# Shaping a minibinder against a Clostridium DUF6291 protein

The starting design is a helical, 93-residue minibinder that lays its first two helices against a DUF6291 domain-containing protein from Clostridium.

Target sequence: MAEKKSFVLYTDSRPQWEKLTDEQAGRVIKAAFTYSDIGEAPNFEAFPMEDLMFSVLKAQLDRDATKWEVSKKARSEAGKKGAEARWNKDE

Starting design: SEEERLFEKALKRAVRKTGATTDDDEVRRAVNEFASALMDIILRLKAGAIGASEEKKAAKKRLRREFLRRFKKFLRDVGKRAVAHELAKAANN

This is the structural model for those sequences.
């Protein structure tokens, strides 16, 4: 079972990241790792800046994870077809 | 504050609706602009917390109007009438 091992930050989000203090940005990026690893979203209700930033980030993470799953499935099907072709040839 | 919670709720709903239905880079950029505007409004609310009560009230009213203006711009940018209708209903409740 291959798991996605990375996520992307988009550089056009720099203005949003720069509105955060270093501590706020640290909370958000650590939450992104936890969310990507185990699907556990943070509770930032008391932290409105982090909450807003993570809401945008979560949407990007979810879209990229979906694209990755679709791509993984396509690669798996191509590999299966290639294995089937080799099997038929060897007969 | 209540204004901050309202702003956060509106963004989260907008992001969920637009993010779940598209990976369009233009929609992503519209969400980023809206988020940036909301973050600026929150920073201005925090900066204005020191003044006299009447000045705080006036500042909050101006910032709520700014929020609504930026929200309307976001809805125009994404061009999704059904999403706009649902978000307007949530804001009225």
């Amino acid at each position: 079972m291959a798991e996605k091992k990375s996520f992307v930050l988009y550089t056009d989000s720099r203005p949003q990241w720069e509105k955060l203090t270093d501590e706020q940005a640290g909370r958000v990026i650590k939450a992104a790792f936890t969310y990507s690893d185990i699907g556990e979203a943070p509770n930032f209700e008391a932290f409105p800046m982090e909450d807003l930033m993570f809401s945008v980030l979560k949407a990007q993470l979810d879209r990229d994870a979906t694209k990755w799953e679709v791509s993984k499935k396509a690669r798996s099907e191509a590999g299966k077809k290639g294995a089937e072709a080799r099997w038929n040839k060897d007969e | 504050s209540e204004e901050e919670r309202l702003f956060e709720k509106a963004l989260k709903r907008a992001v969920r609706k637009t993010g779940a239905t598209t990976d369009d880079d233009e929609v992503r950029r519209a969400v980023n602009e809206f988020a940036s505007a909301l973050m600026d409004i929150i920073l201005r609310l925090k900066a204005g917390a020191i003044g006299a009560s009447e000045e705080k009230k006036a500042a909050k009213k101006r910032l709520r109007r700014e929020f609504l203006r930026r929200f309307k711009k976001f809805l125009r940018d994404v061009g999704k009438r059904a999403v706009a209708h649902e978000l307007a209903k949530a804001a009225n409740n």

Binder L11, L38, M39, I42 and L43 cover a hydrophobic patch around target M49 and L52, while binder R28 and D40 form salt bridges with target D12 and K19. Nothing here is measured: all structures and binding effects are computed predictions. Each mutant is built on the template, the best design so far. Residues belong to the binder unless marked as the target's.

## The first two helices

Problem: L11 rests on target L52, and S36 on target Q16. Would one expect L11I+S36W to bind less well than the start?

Solution: Yes, far weaker binding is expected. No reliable pose emerges. Tryptophan may crowd the interface, or isoleucine may pack poorly.

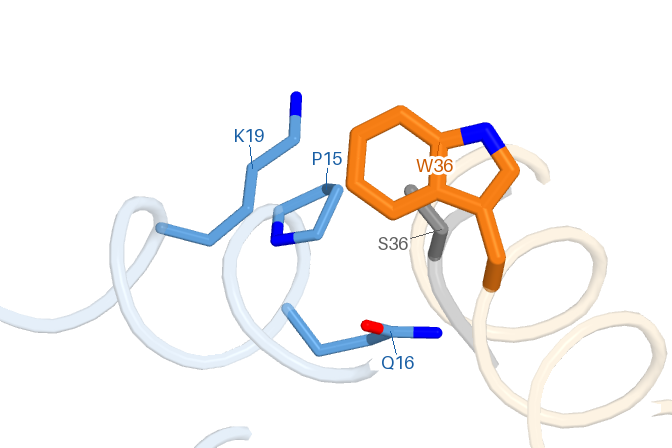
S36W, with the old side chain gray, the new one orange and target P15, Q16 and K19 blue. Only one of the repeated predictions is pictured each time, with dashes for its possible hydrogen bonds; the description keeps to bonds found in a majority of the models.

Problem: V15 touches target A59, while V83 has no lasting target contact. How should V15E+V83A rank against the template?

Solution: Above it in predicted binding, so it becomes the template. Neither new residue holds a target contact, leaving the cause unclear, though S1 gains backbone hydrogen bonds with target E45 and D51.

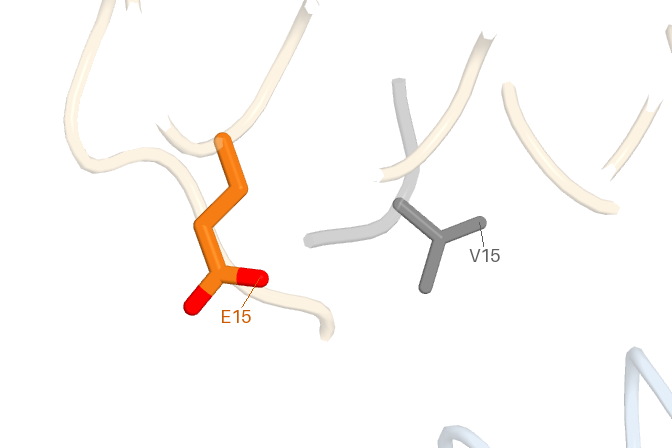
V15E, with the old binder laid onto the new pose.

Problem: R28 meets target Y10 and D12, and D40 pairs with target K19. True or false: R28A+D40E would cost binding.

Solution: True, a loss is predicted. Both salt bridges disappear, probably because alanine lacks charge and reach, and the longer glutamate only grazes target K19.

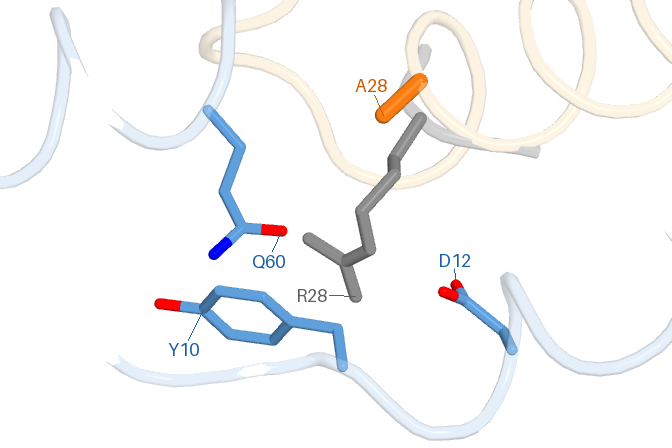
R28A beside target Y10, D12 and Q60.

Problem: E8 hydrogen-bonds to target S55, and D40 pairs with target K19. Could E8Y+D40N weaken the interaction?

Solution: Yes, weakening is predicted. Y8 merely brushes target K58, and N40 trades the salt bridge for a hydrogen bond, plausibly a looser link.

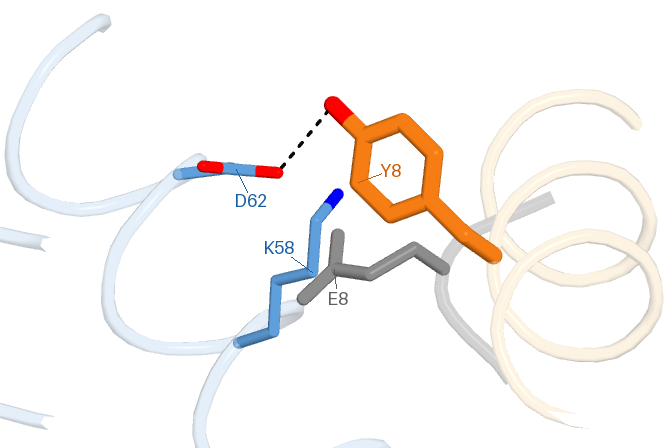
E8Y near target K58 and D62, with the old binder laid onto the new pose.

Problem: E4 contacts target D51 and S55, while A35 grazes target Q16, L52 and V56. What word describes the binding consequence of E4Q+A35P?

Solution: Decline, predicted to be large. Q4 keeps only target D51. P35 lies against target L52 and V56, but proline lacks an amide hydrogen and probably distorts helix 2.

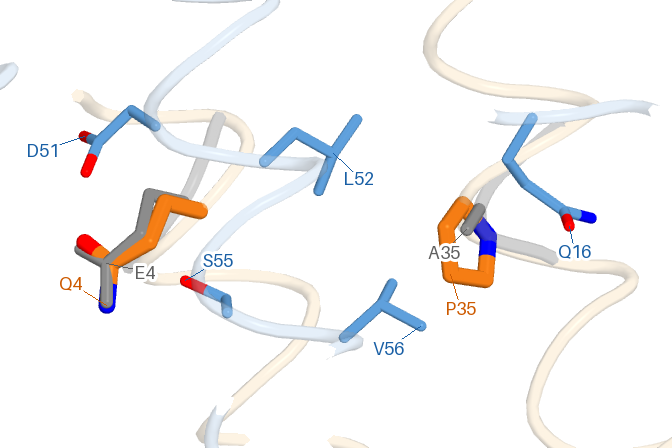
E4Q+A35P with target Q16, D51, L52, S55 and V56.

Problem: S1 engages target E45, P48 and D51, and E4 hydrogen-bonds to target S55. Is S1H+E4D expected to bind less well than the template?

Solution: Yes, weaker binding is predicted. H1 keeps just a hydrogen bond to target D51. D4 still faces that like charge but loses target S55, so missing polar links may be responsible.

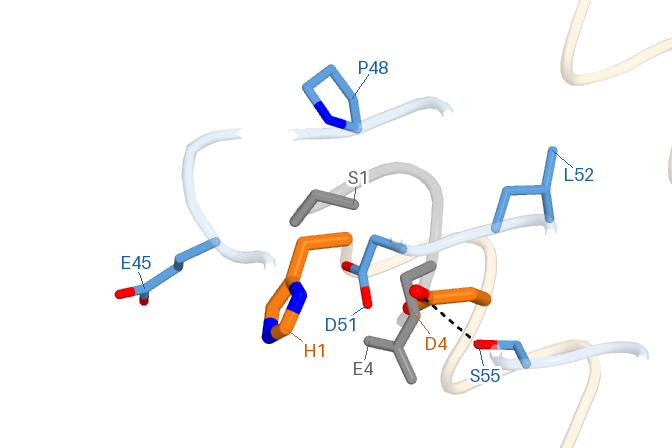
S1H+E4D with target E45, P48, D51, L52 and S55.

Problem: E4 and S36 hydrogen-bond to target S55 and Q16, respectively. Where should E4Y+S36T rank?

Solution: Below the template in predicted binding. Y4 leans on target D51 and L52, while T36 only skims the surface. The new packing apparently cannot replace those hydrogen bonds.

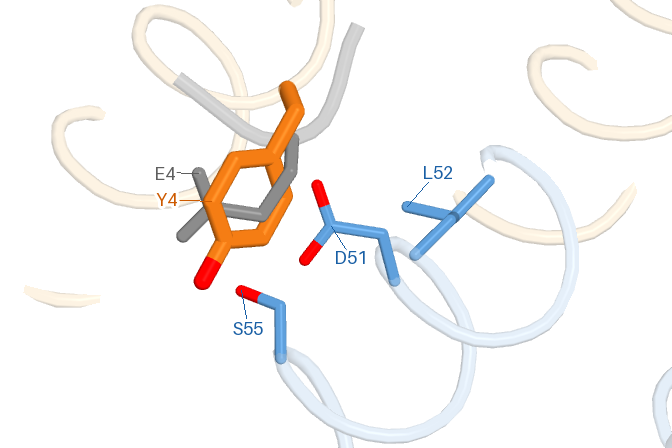
E4Y beside target D51, L52 and S55.

## Around target L52

Problem: A59 and F71, in binder helix 3, make no lasting target contact. True or false: A59S+F71L would cost binding.

Solution: False; a large gain is predicted, and this mutant becomes the template. The binder shifts, setting L71 on target L52 and L68 on target P48, and pairing D24 with target K67. S59 stays off the target. The smaller leucine may let helix 3 settle onto the hydrophobic patch, though neither swap is tested alone.

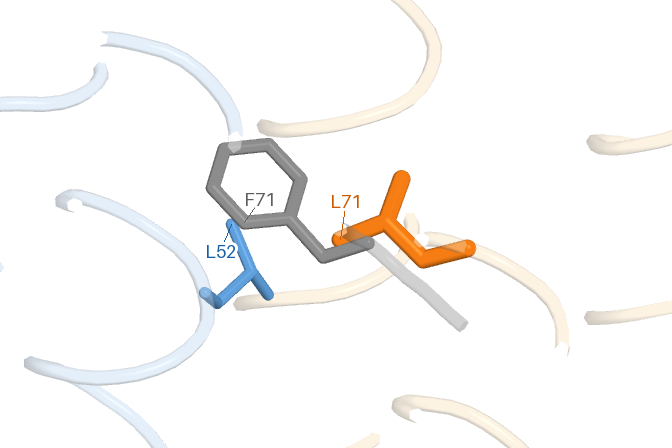
F71L beside target L52, with the old binder laid onto the new pose.

Problem: A35 grazes target Q16, L52 and V56, while M39 spans target Q16, K19, L20, M49, L52 and M53. Could A35E+M39Q weaken the interaction?

Solution: Unlikely; predicted binding stays similar, and the template stands. E35 reaches target M53, and Q39 hydrogen-bonds to the backbone of target Q16, perhaps offsetting lost methionine packing.

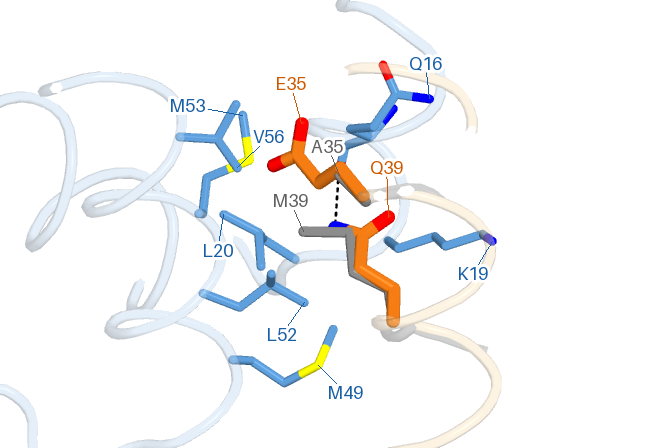
A35E+M39Q among target Q16, K19, M49, L52, M53 and V56.

Problem: L68 covers target P48, D51 and L52, and K72 pairs with target D51. What word sums up L68D+K72S?

Solution: Decline, and a steep one by prediction. Both positions disengage and the binder moves. Aspartate probably suits neither the hydrophobic patch nor the nearby acid, and serine cannot form the salt bridge.

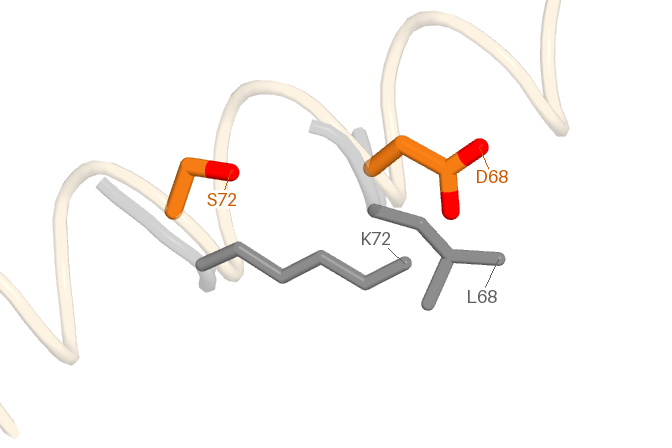
L68D+K72S, with the old binder laid onto the new pose.

Problem: A35 lightly touches target Q16, L52 and V56, and I42 rests on target P48 and M49. Would one expect A35F+I42F to bind less well?

Solution: Yes, much weaker binding is expected. No dependable pose is found; rigid aromatic rings may not fit beneath helix 2.

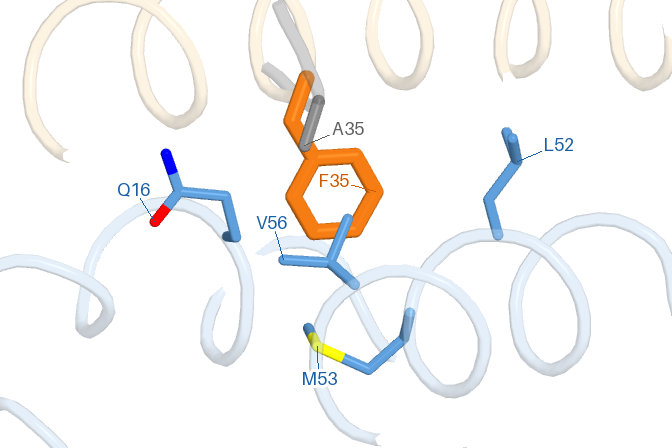
A35F among target Q16, L52, M53 and V56.

## Around target D12 and Q16

Problem: N32 hydrogen-bonds with target D12 and Q16, and E86 lies against target T66 and K67. How should N32K+E86Q rank?

Solution: Far below the template in predicted binding. K32 gains a salt bridge to target D12, but Q86 disengages, the binder shifts and D24 loses target K67. Those losses seem to outweigh the local gain.

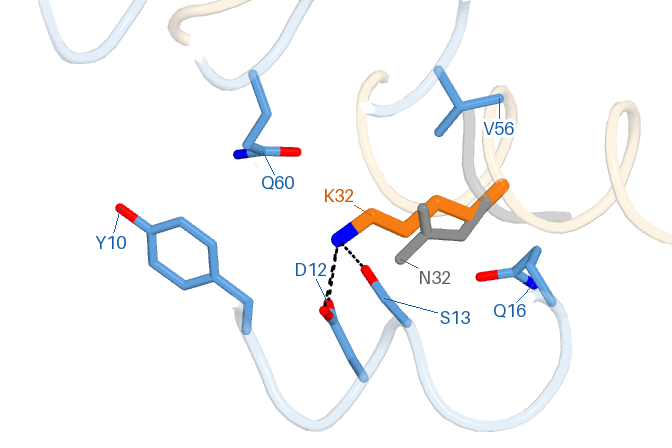
N32K near target Y10, D12, S13 and Q16.

Problem: A35 skims target Q16, L52 and V56, and S36 hydrogen-bonds to target Q16. True or false: A35M+S36D would cost binding.

Solution: True, the predicted loss is large. M35 nestles against target L52, M53 and V56, and D36 pairs with target K19. However, the pose changes and M39 loses target L52 and M53, suggesting that new contacts displace existing ones.

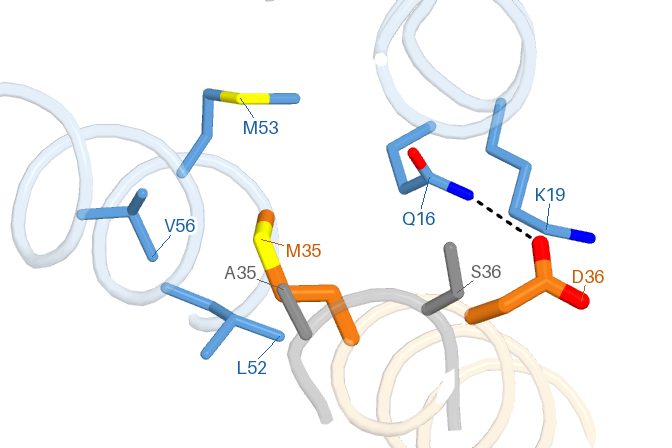
A35M+S36D with target Q16, K19, L52, M53 and V56.

## Target M49 and the interface edges

Problem: I42 touches target P48 and M49, and L68 covers target P48, D51 and L52. Could I42V+L68N weaken the interaction?

Solution: Yes, weakening is predicted. V42 keeps its partners, but N68 lets go, and L71 leaves target L52 as the binder moves. Polarity at position 68 is the likelier cause.

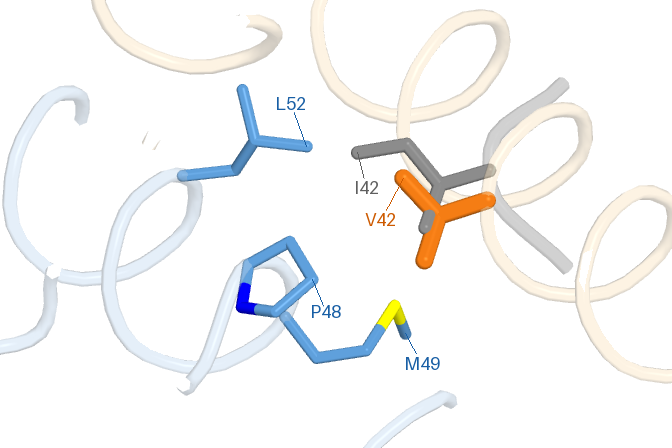
I42V beside target P48, M49 and L52.

Problem: R28 engages target Y10, D12 and Q60, and M39 sits among target K19, M49, L52 and their neighbors. What word captures R28E+M39R?

Solution: Decline, predicted to be severe. No trustworthy pose remains. Like charges may repel: E28 would face target D12, and R39 would enter a largely hydrophobic site beside target K19.

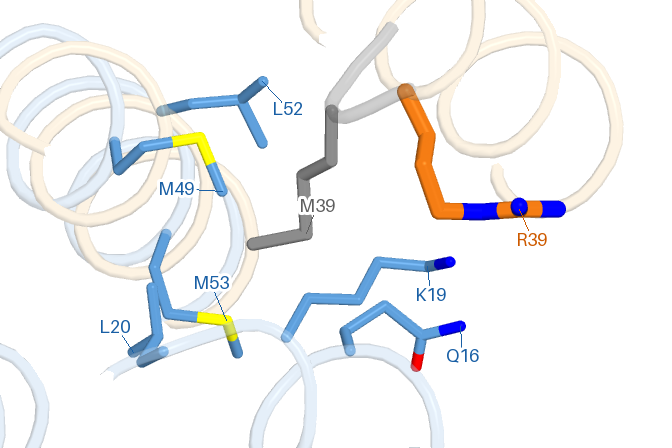
M39R among target Q16, K19, L20, M49, L52 and M53, with the mutant laid onto the template's pose.

Problem: L43 rests on target M49, and A82 brushes target R63. Is L43Q+A82Q expected to bind less well than the template?

Solution: No, comparable binding is predicted, and the template stays. Q43 keeps target M49 and Q82 settles against target R63, suggesting that these positions accept polar side chains.

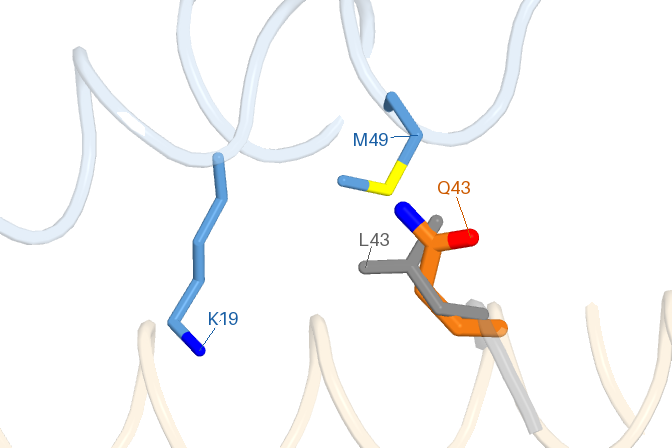
L43Q beside target K19 and M49.

Problem: R28 pairs with target D12, and E86 touches target T66 and K67. Where should R28K+E86K rank?

Solution: Far below the template in predicted binding. The binder shifts, K28 only grazes target Y10, and K86 disengages. Lysine may lack arginine's reach at position 28, and target K67 may repel K86.

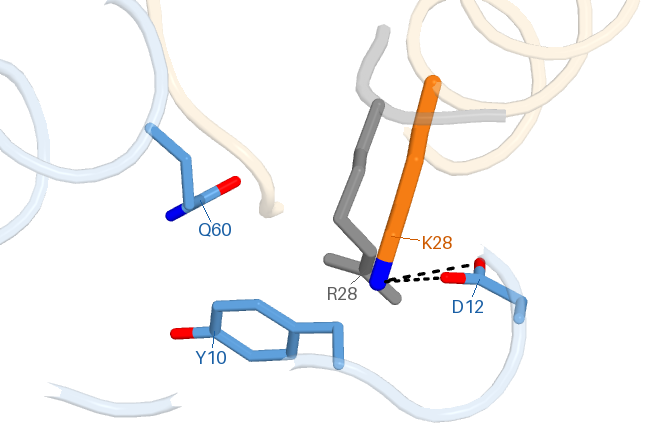
R28K beside target Y10, D12 and Q60.

Problem: M39 spans the patch around target M49 and L52, and L43 touches target M49. True or false: M39Q+L43F would cost binding.

Solution: False; predicted binding is about the same, so the template is kept. Q39 again bonds to the backbone of target Q16, and F43 meets target K19 and M49, possibly compensating for lost contact with target L20 and M53.

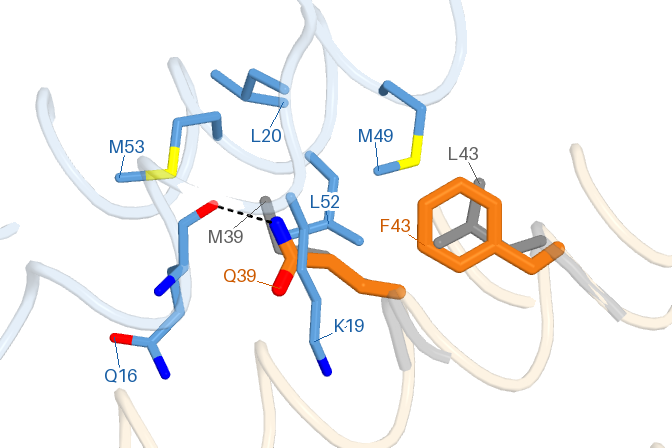
M39Q+L43F among target Q16, K19, L20, M49, L52 and M53.

## The whole interface

The best design carries V15E+A59S+F71L+V83A and is predicted to bind far better than the start, through a confidently modelled interface on helices 2 and 3.

Final design: SEEERLFEKALKRAERKTGATTDDDEVRRAVNEFASALMDIILRLKAGAIGASEEKKASKKRLRREFLRRLKKFLRDVGKRAAAHELAKAANN

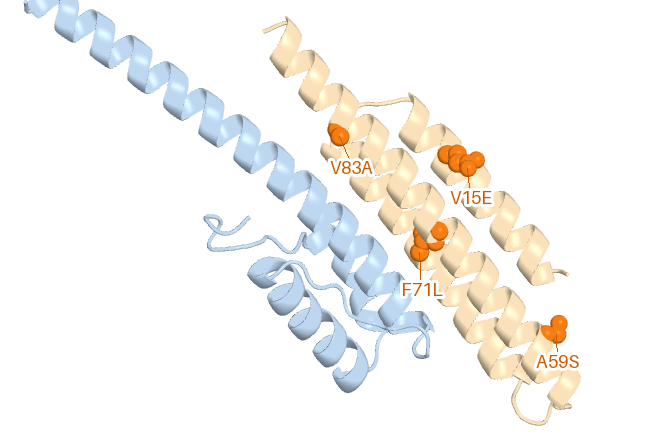
The final complex, with the target pale blue, the binder pale orange and side chains that differ from the start as orange spheres.

The predictions favor hydrophobic cover over target P48, M49, L52 and V56, supplied by binder V31, L38, M39, I42, L68, L71 and L75. Around it they favor complementary charges: R28 for target D12, D40 for target K19, K72 for target D51 and D24 for target K67. The small, polar N32 and S36 add hydrogen bonds around target Q16, and E86 holds the edge at target T66 and K67. Glutamine appears tolerated at position 39, as do glutamine and phenylalanine at 43.

Because the swaps come in pairs, individual blame is uncertain. Still, the predictions discourage replacing R28, even with lysine, replacing S36, D40 or E86, making position 68 polar, or putting arginine at 39. At position 35, proline, phenylalanine and methionine accompany large predicted losses, whereas glutamate is tolerated alongside Q39. Above all, the predictions favor keeping helices 2 and 3 seated together over adding a local contact that moves the binder.